Designing a minibinder against an archaeal IclR-type helix-turn-helix protein

The target was an archaeal protein containing an IclR-type helix-turn-helix domain, and the sequence used may be just one domain of it.

Target sequence: MEPSQILENLFDNKILKIIKHFLKNEDKEYYLREVSRHTRVSPASTYRILNKLYAMDLLLMREIKTMKLYKLNINKNVEFIKSIMEIDVLQYFIENILRIPNIEEILLLGQKGKSKSNVLLLGTNIDVASLKLIIAEIKQKYDYTINQMSLSKEQYEQMSSMGLYPGSKKVLYKRV

The binder was a 63-residue minibinder with three helices.

Starting design: VTPAERRERIARVFASYTPEQAEAFSQEYARFMGYTPEQYERFKREFAESLAESRRAVREIDA

Structure prediction before any mutation:
């Protein structure tokens, strides 16, 4: 299956819920009713989605008596899904804030968390109100918290020469 | 912009802080950076020294 076809099938919020369920527990097998219950997706929808994921080679299935057990199929397709399911919410954030004027650089401080990141924005007179709206939208859509602070480049240069280093720093964006 | 000019711009920014602004900034920065209480006390001392240095530098330039 082509990567673009995988992405199209993952746009459905119910499919995302089911795939995430299997990714959290890569070694476990589940009956349909367990998947339905754990994800809060209806049994009818769960049936269709499990069959779809099996046809996409993302799940293994085996039968015990008259019941089907489903398990994540660890292969190249699943590894690709893992990489795109880990779509960097920070990258989405960056793409959405580039319309805000005066952002010169965006830094990730520390490690990117599963549901949280600390982001430093460098620039002069950055519109913090617009940033907060975008951060709130990301929190609502992805349950992902972005903590931000804005400094001028001059302030950052002075502050970074002092105190203890905060751990890793990574440049997420820099204006050319 | 020369290195000297850049250094002056930085000094003027920090020299302009009132004691209240300096305290608020240091608290916000320390919180964002996740400093432990010990790291925060060290940071506060270093920041106070940096502010004093900036004020001296601005006074010399303006003299």
């Amino acid at each position: 299956m082509e990567p673009s076809q995988i992405l199209e099938n993952l746009f459905d919020n119910k499919i995302l819920k089911i795939i995430k369920h299997f990714l959290k527990n890569e070694d476990k097998e589940y009956y349909l009713r367990e998947v339905s219950r754990h994800t809060r997706v209806s049994p009818a929808s769960t049936y269709r989605i499990l069959n779809k994921l099996y046809a996409m080679d993302l799940l293994l299935m085996r039968e015990i008596k008259t019941m089907k057990l489903y398990k994540l199929n660890i292969n190249k397709n699943v590894e690709f899904i893992k990489s795109i399911m880990e779509i960097d919410v920070l990258q989405y954030f960056i793409e959405n804030i580039l319309r805000i004027p005066n952002i010169e650089e965006i830094l990730l401080l520390g490690q990117k968390g599963k549901s949280k990141s600390n982001v430093l924005l460098l620039g002069t007179n950055i519109d913090v109100a617009s940033l907060k709206l975008i951060i709130a939208e990301i929190k609502q859509k992805y349950d992902y918290t972005i903590n931000q602070m804005s400094l001028s480049k001059e302030q950052y240069e002075q502050m970074s020469s002092m105190g203890l280093y905060p751990g890793s720093k990574k440049v997420l964006y820099k204006r050319v | 912009v020369t290195p000297a000019e850049r250094r002056e711009r930085i000094a003027r920014v920090f020299a302009s802080y009132t004691p209240e602004q300096a305290e608020a900034f240091s608290q916000e920065y320390a919180r964002f950076m996740g400093y432990t209480p010990e790291q925060y006390e060290r940071f506060k001392r270093e920041f106070a020294e940096s502010l004093a240095e900036s004020r001296r530098a601005v006074r010399e330039i303006d003299a």

The site on the target combined strand residues (L109, N118 to L120, N147 to M149, and L151), a helical face (E154, Q155, E157, Q158, M159 and M162) and the loop residues L164 and Y165. Throughout, residues numbered above 100 belong to the target and the rest to the binder. Every structure and outcome here is a model's informed guess, computed and never measured.

Trial 1. The way I read the prediction, S50V was a gain for binding. The serine, in helix 3, had hydrogen-bonded to Q158, whereas valine rested against both Q158 and M162. A small nonpolar side chain probably suited the neighboring methionine better. Elsewhere, R31, F32 and Q39 made new contacts, while R9 lost its salt bridge to E154 and Y29 left L151, so the benefit may not have been purely local. This variant became the current lead.

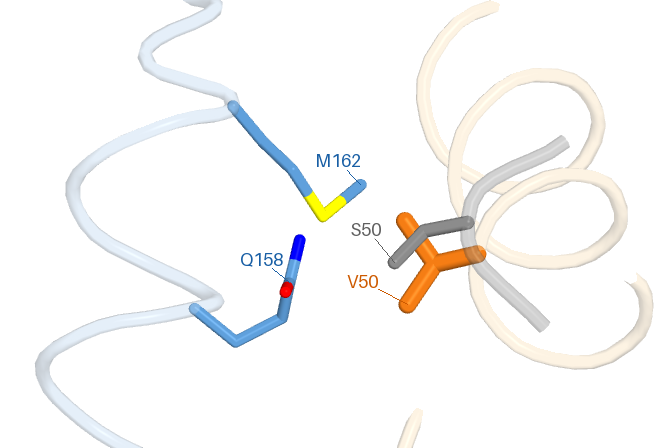
S50V beside target residues Q158 and M162, with the old side chain gray, the new one orange and the target's residues blue, as in all the close-ups. In every panel, a dashed line is a polar contact in that particular model; the discussion ignores those that don't recur across predictions.

Trial 2. Computationally, the binder carrying Y29E bound more favorably than the current lead. In helix 2, the tyrosine had lain against M149 and M159. Glutamate kept M149 and reached Y165, both touching it and hydrogen-bonding to it. F32 also gained Y165, although Y35, Q39 and R42 lost contacts with that target loop. Giving the tyrosine hydroxyl of Y165 an acceptor plausibly helped, and the substitution was kept.

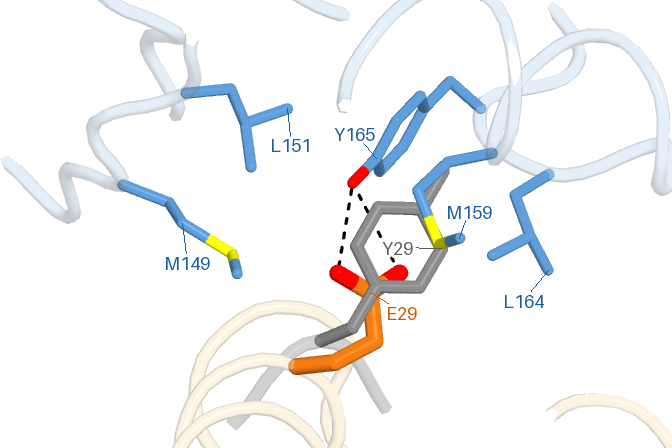
Y29E with target residues M149, L151, M159, L164 and Y165.

Trial 3. With R6D, the predicted affinity for the target fell sharply. R6, in helix 1, had leaned on E157 and formed a salt bridge with it. The aspartate variant could not be placed reliably on the target, probably because a short acidic side chain turned attraction into repulsion. R6 stayed.

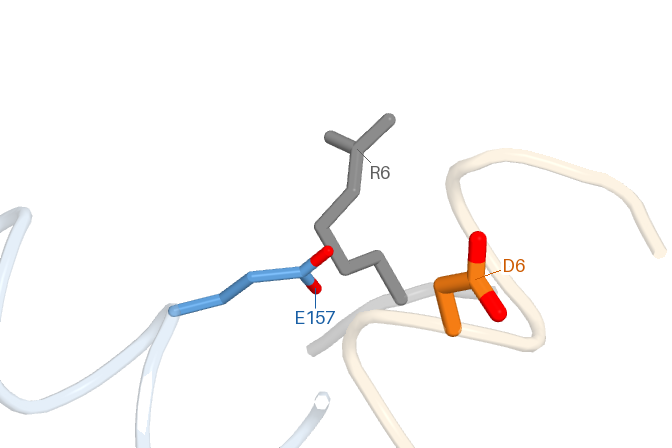
R6D next to target residue E157.

Trial 4. F25E left the binder's modelled hold on the target much looser than the current lead's. This helix 2 phenylalanine had nestled among M149, L151, Q155 and M159, and without it no dependable binding arrangement emerged. Burying a charge in such a greasy patch is costly, which likely added to the loss of the ring.

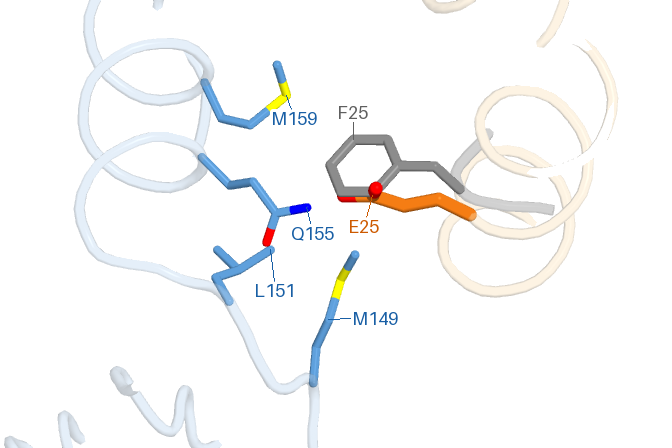
F25E, overlaid on the earlier design's pose, with target residues M149, L151, Q155 and M159.

Trial 5. Predicted binding, given E29P, dropped steeply. The glutamate had touched M149 and hydrogen-bonded to Y165, while the proline variant had no clear position on the target. Proline cannot make that bond, and it lacks the backbone NH that a helix relies on, so it may also have distorted helix 2.

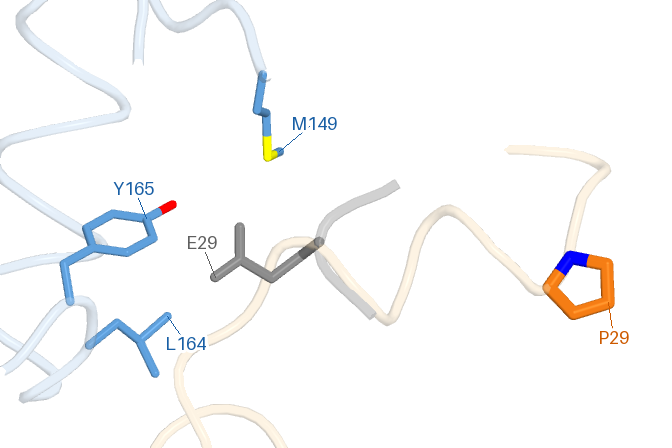
E29P, overlaid on the earlier design's pose, with target residues M149, L164 and Y165.

Trial 6. The Y17L variant's computed binding underperformed the current lead's by a wide margin. Y17, in the loop after helix 1, had hydrogen-bonded to Q155. Leucine has no polar group to offer a glutamine, and the modelled complex became uncertain. The missing bond was a likely cause, though the ring may also have supported the binder's fold.

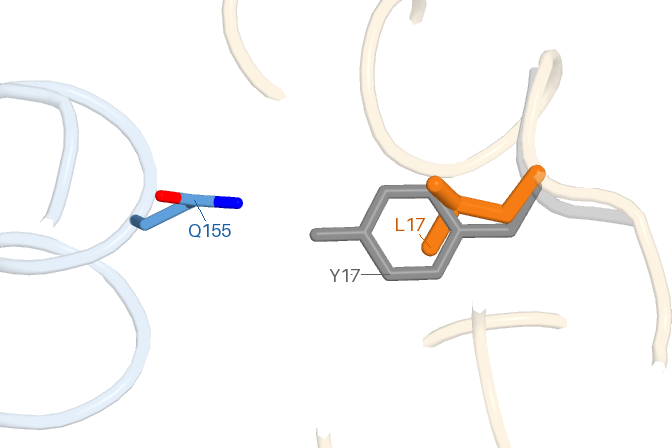
Y17L, overlaid on the earlier design's pose, with target residue Q155.

Trial 7. As I see it, F25I was a large predicted loss for binding. Isoleucine is nonpolar, yet it too left the binder without a convincing fit. Greasiness alone was apparently not enough: a shorter, branched side chain probably could not span M149, L151, Q155 and M159 as the flat ring had.

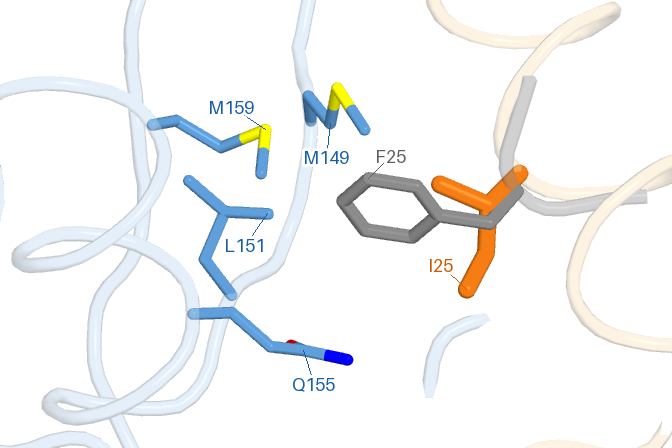
F25I, overlaid on the earlier design's pose, with target residues M149, L151, Q155 and M159.

Trial 8. In the calculations, the binder carrying M33Q bound better than the current lead. The methionine in helix 2 had rested against Y165. Glutamine instead hydrogen-bonded to the backbone of L164. Loops often leave backbone groups free, and a flexible amide of about methionine's length seems to have been well placed to pair with one. Q33 joined V50 and E29 in the current lead.

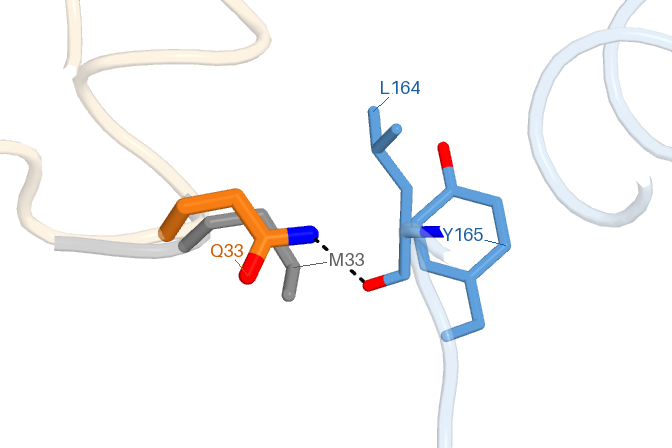
M33Q with target residues L164 and Y165.

Trial 9. With F32K, the expected affinity fell a long way. F32, in helix 2, had sat against L109, N118, V119, L120, N147, Q148, M149 and Y165, and its backbone had hydrogen-bonded to N147. The lysine variant found no trustworthy docking position. A thin, charged chain was presumably a poor filler for this broad, substantially nonpolar surface.

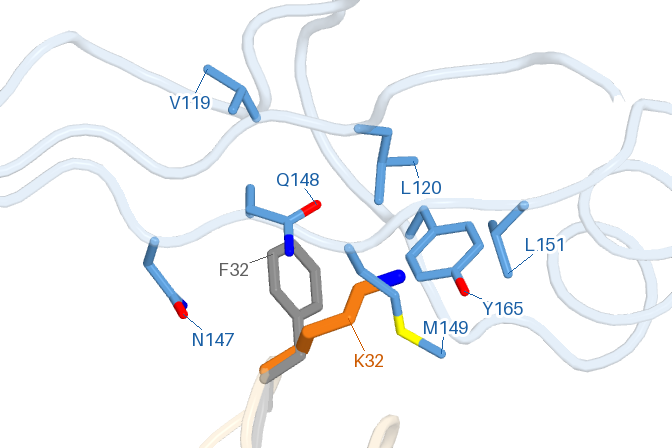
F32K, overlaid on the earlier design's pose, with target residues including L120, N147, M149 and Y165.

Trial 10. F14Y left the predicted grip on the target far weaker than the current lead's. In helix 1, tyrosine touched Q155, Q158 and M159 just as phenylalanine had, and the only contact lost was between F25 and Q155. That hardly explains so large a drop. One possibility is that the added hydroxyl was buried without a partner.

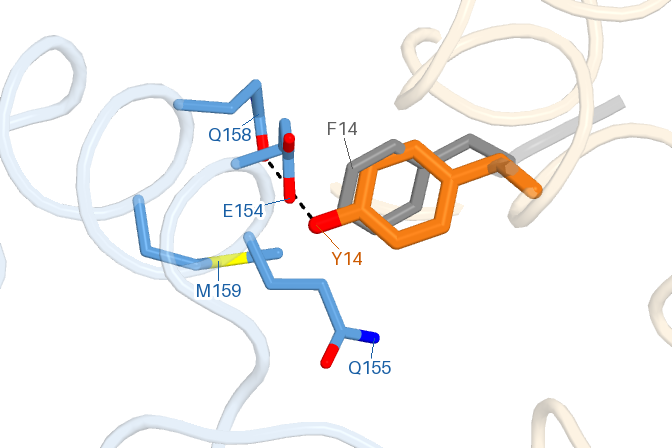
F14Y with target residues E154, Q155, Q158 and M159.

Trial 11. Given V13E, modelled binding dropped heavily. The valine in helix 1 had lain against E154, and with glutamate there the binder's placement became unreliable. As with R6D, the likely trouble was an acidic side chain facing an acidic one on the target helix.

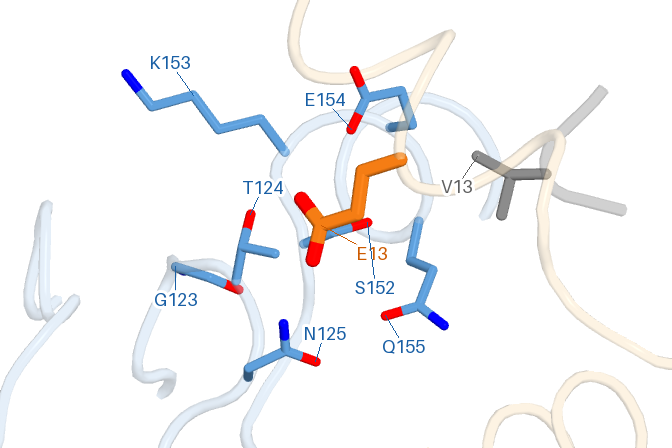
V13E, overlaid on the earlier design's pose, with target residues including S152, K153, E154 and Q155.

Trial 12. The F32R variant's predicted binding fell far short of the current lead's. Arginine has a flat end that can stack on aromatic rings, but like lysine it yielded no credible complex. Together, the two trials suggested that the surface around L120, M149 and Y165 preferred an uncharged ring to a long positive side chain.

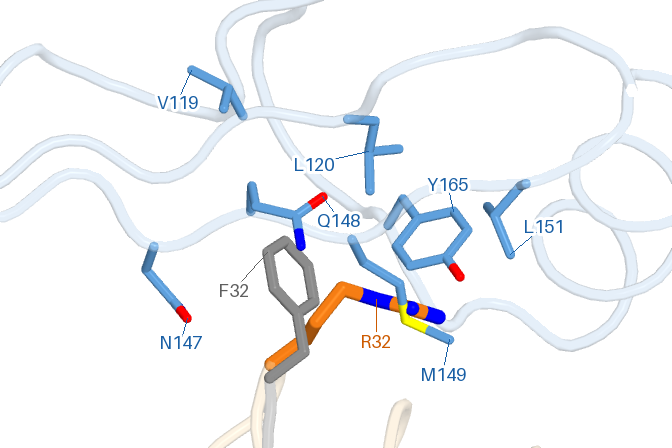
F32R, overlaid on the earlier design's pose, with target residues including L120, N147, M149 and Y165.

Trial 13. To my eye, F25W was a loss for predicted binding, though a milder one than the other substitutions here. Tryptophan preserved the contacts with M149, L151, Q155 and M159, but the binder's F43 lost touch with M159. The patch seemed to favor an aromatic ring, with the bulkier one perhaps crowding its neighbor. F25 remained.

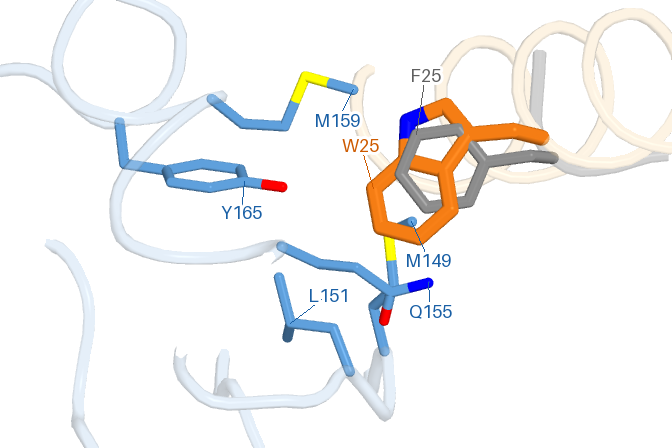
F25W with target residues M149, L151, Q155, M159 and Y165.

Trial 14. Computationally, the binder carrying E29D bound far less favorably than the current lead. Glutamate by now touched L164 as well as M149 and Y165. Aspartate kept M149 and the hydrogen bond to Y165, but no longer lay snugly against L164 or Y165. Contacts from R6 to E157, F25 to Q155 and F43 to M162 also went. The charge was unchanged, so reach probably mattered, along with aspartate's poorer fit in helices.

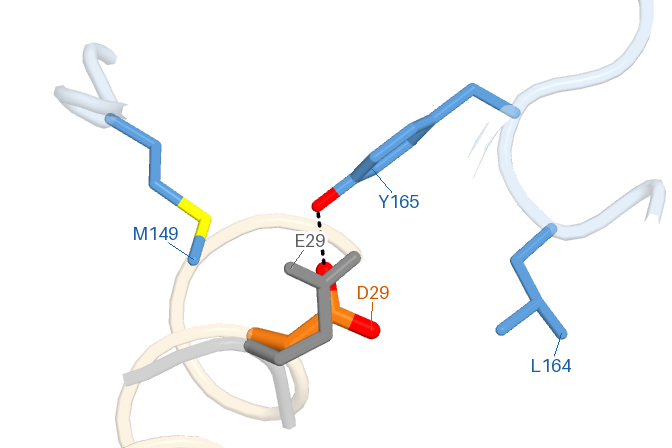
E29D with target residues M149, L164 and Y165.

Trial 15. With S26T, the predicted affinity rose. Neither serine nor threonine at this helix 2 position touched the target consistently, so the contacts did not explain the gain. The extra methyl group may have steadied the binder itself, but that is a guess. T26 was carried forward.

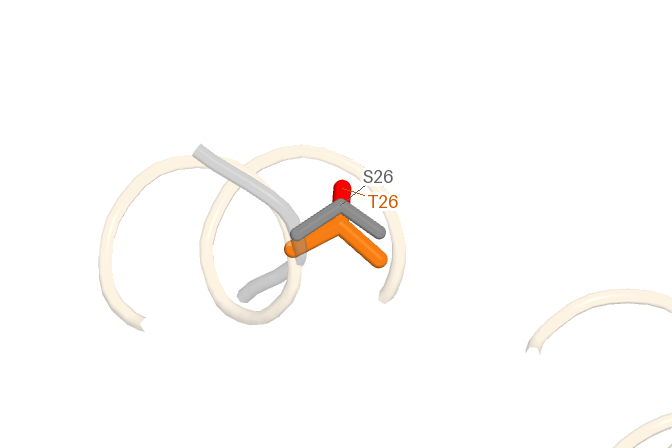
S26T, with no target residue close enough to be drawn.

Trial 16. Q33I left the computed hold on the target much looser than the current lead's. Isoleucine could not replace the glutamine's hydrogen bond to the L164 backbone, and the variant had no well-defined place on the target. Since nonpolar methionine had been tolerated here, isoleucine's branched shape probably contributed too.

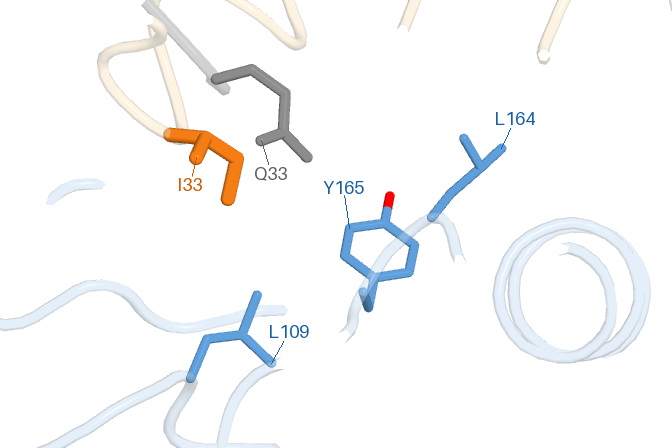
Q33I, overlaid on the earlier design's pose, with target residues L109, L164 and Y165.

The best design overall was the one from trial 15, carrying S26T+Y29E+M33Q+S50V. It was predicted to bind far better than the starting design, and its interface was modelled with confidence.

Final design: VTPAERRERIARVFASYTPEQAEAFTQEEARFQGYTPEQYERFKREFAEVLAESRRAVREIDA

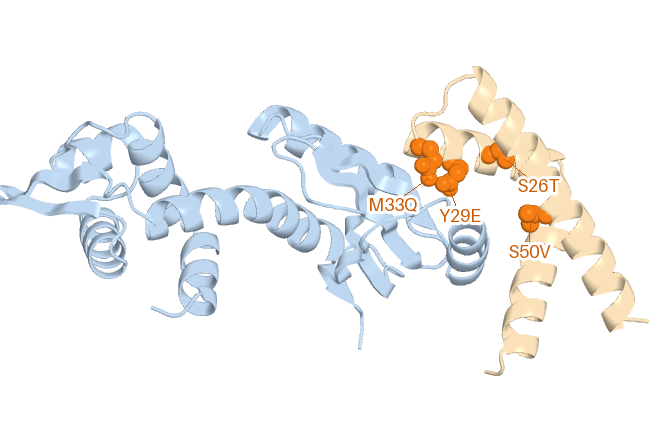
The whole final complex, with the target pale blue, the binder pale orange and the side chains that differ from the start shown as orange spheres.

For this target, the predictions favored an aromatic core: F14 against Q155, Q158 and M159, F25 over M149, L151 and M159, and F32 on the strands and Y165. Phenylalanine beat every alternative tried at those positions. F43 and F47 also covered M159, though neither was varied, and a small nonpolar V50 suited Q158 and M162.

Around that core, the predictions favored polar side chains with enough reach: R6 to E157, Y17 to Q155, E29 to Y165 and Q33 to the L164 backbone. Threonine was preferred to serine at 26, for reasons unknown. The predictions argued against acidic residues facing E154 or E157, charges at 25 or 32, a branched or oversized residue at 25, a hydroxyl at 14, proline or aspartate at 29, and branched nonpolar replacements for the hydrogen-bonding side chains at 17 and 33.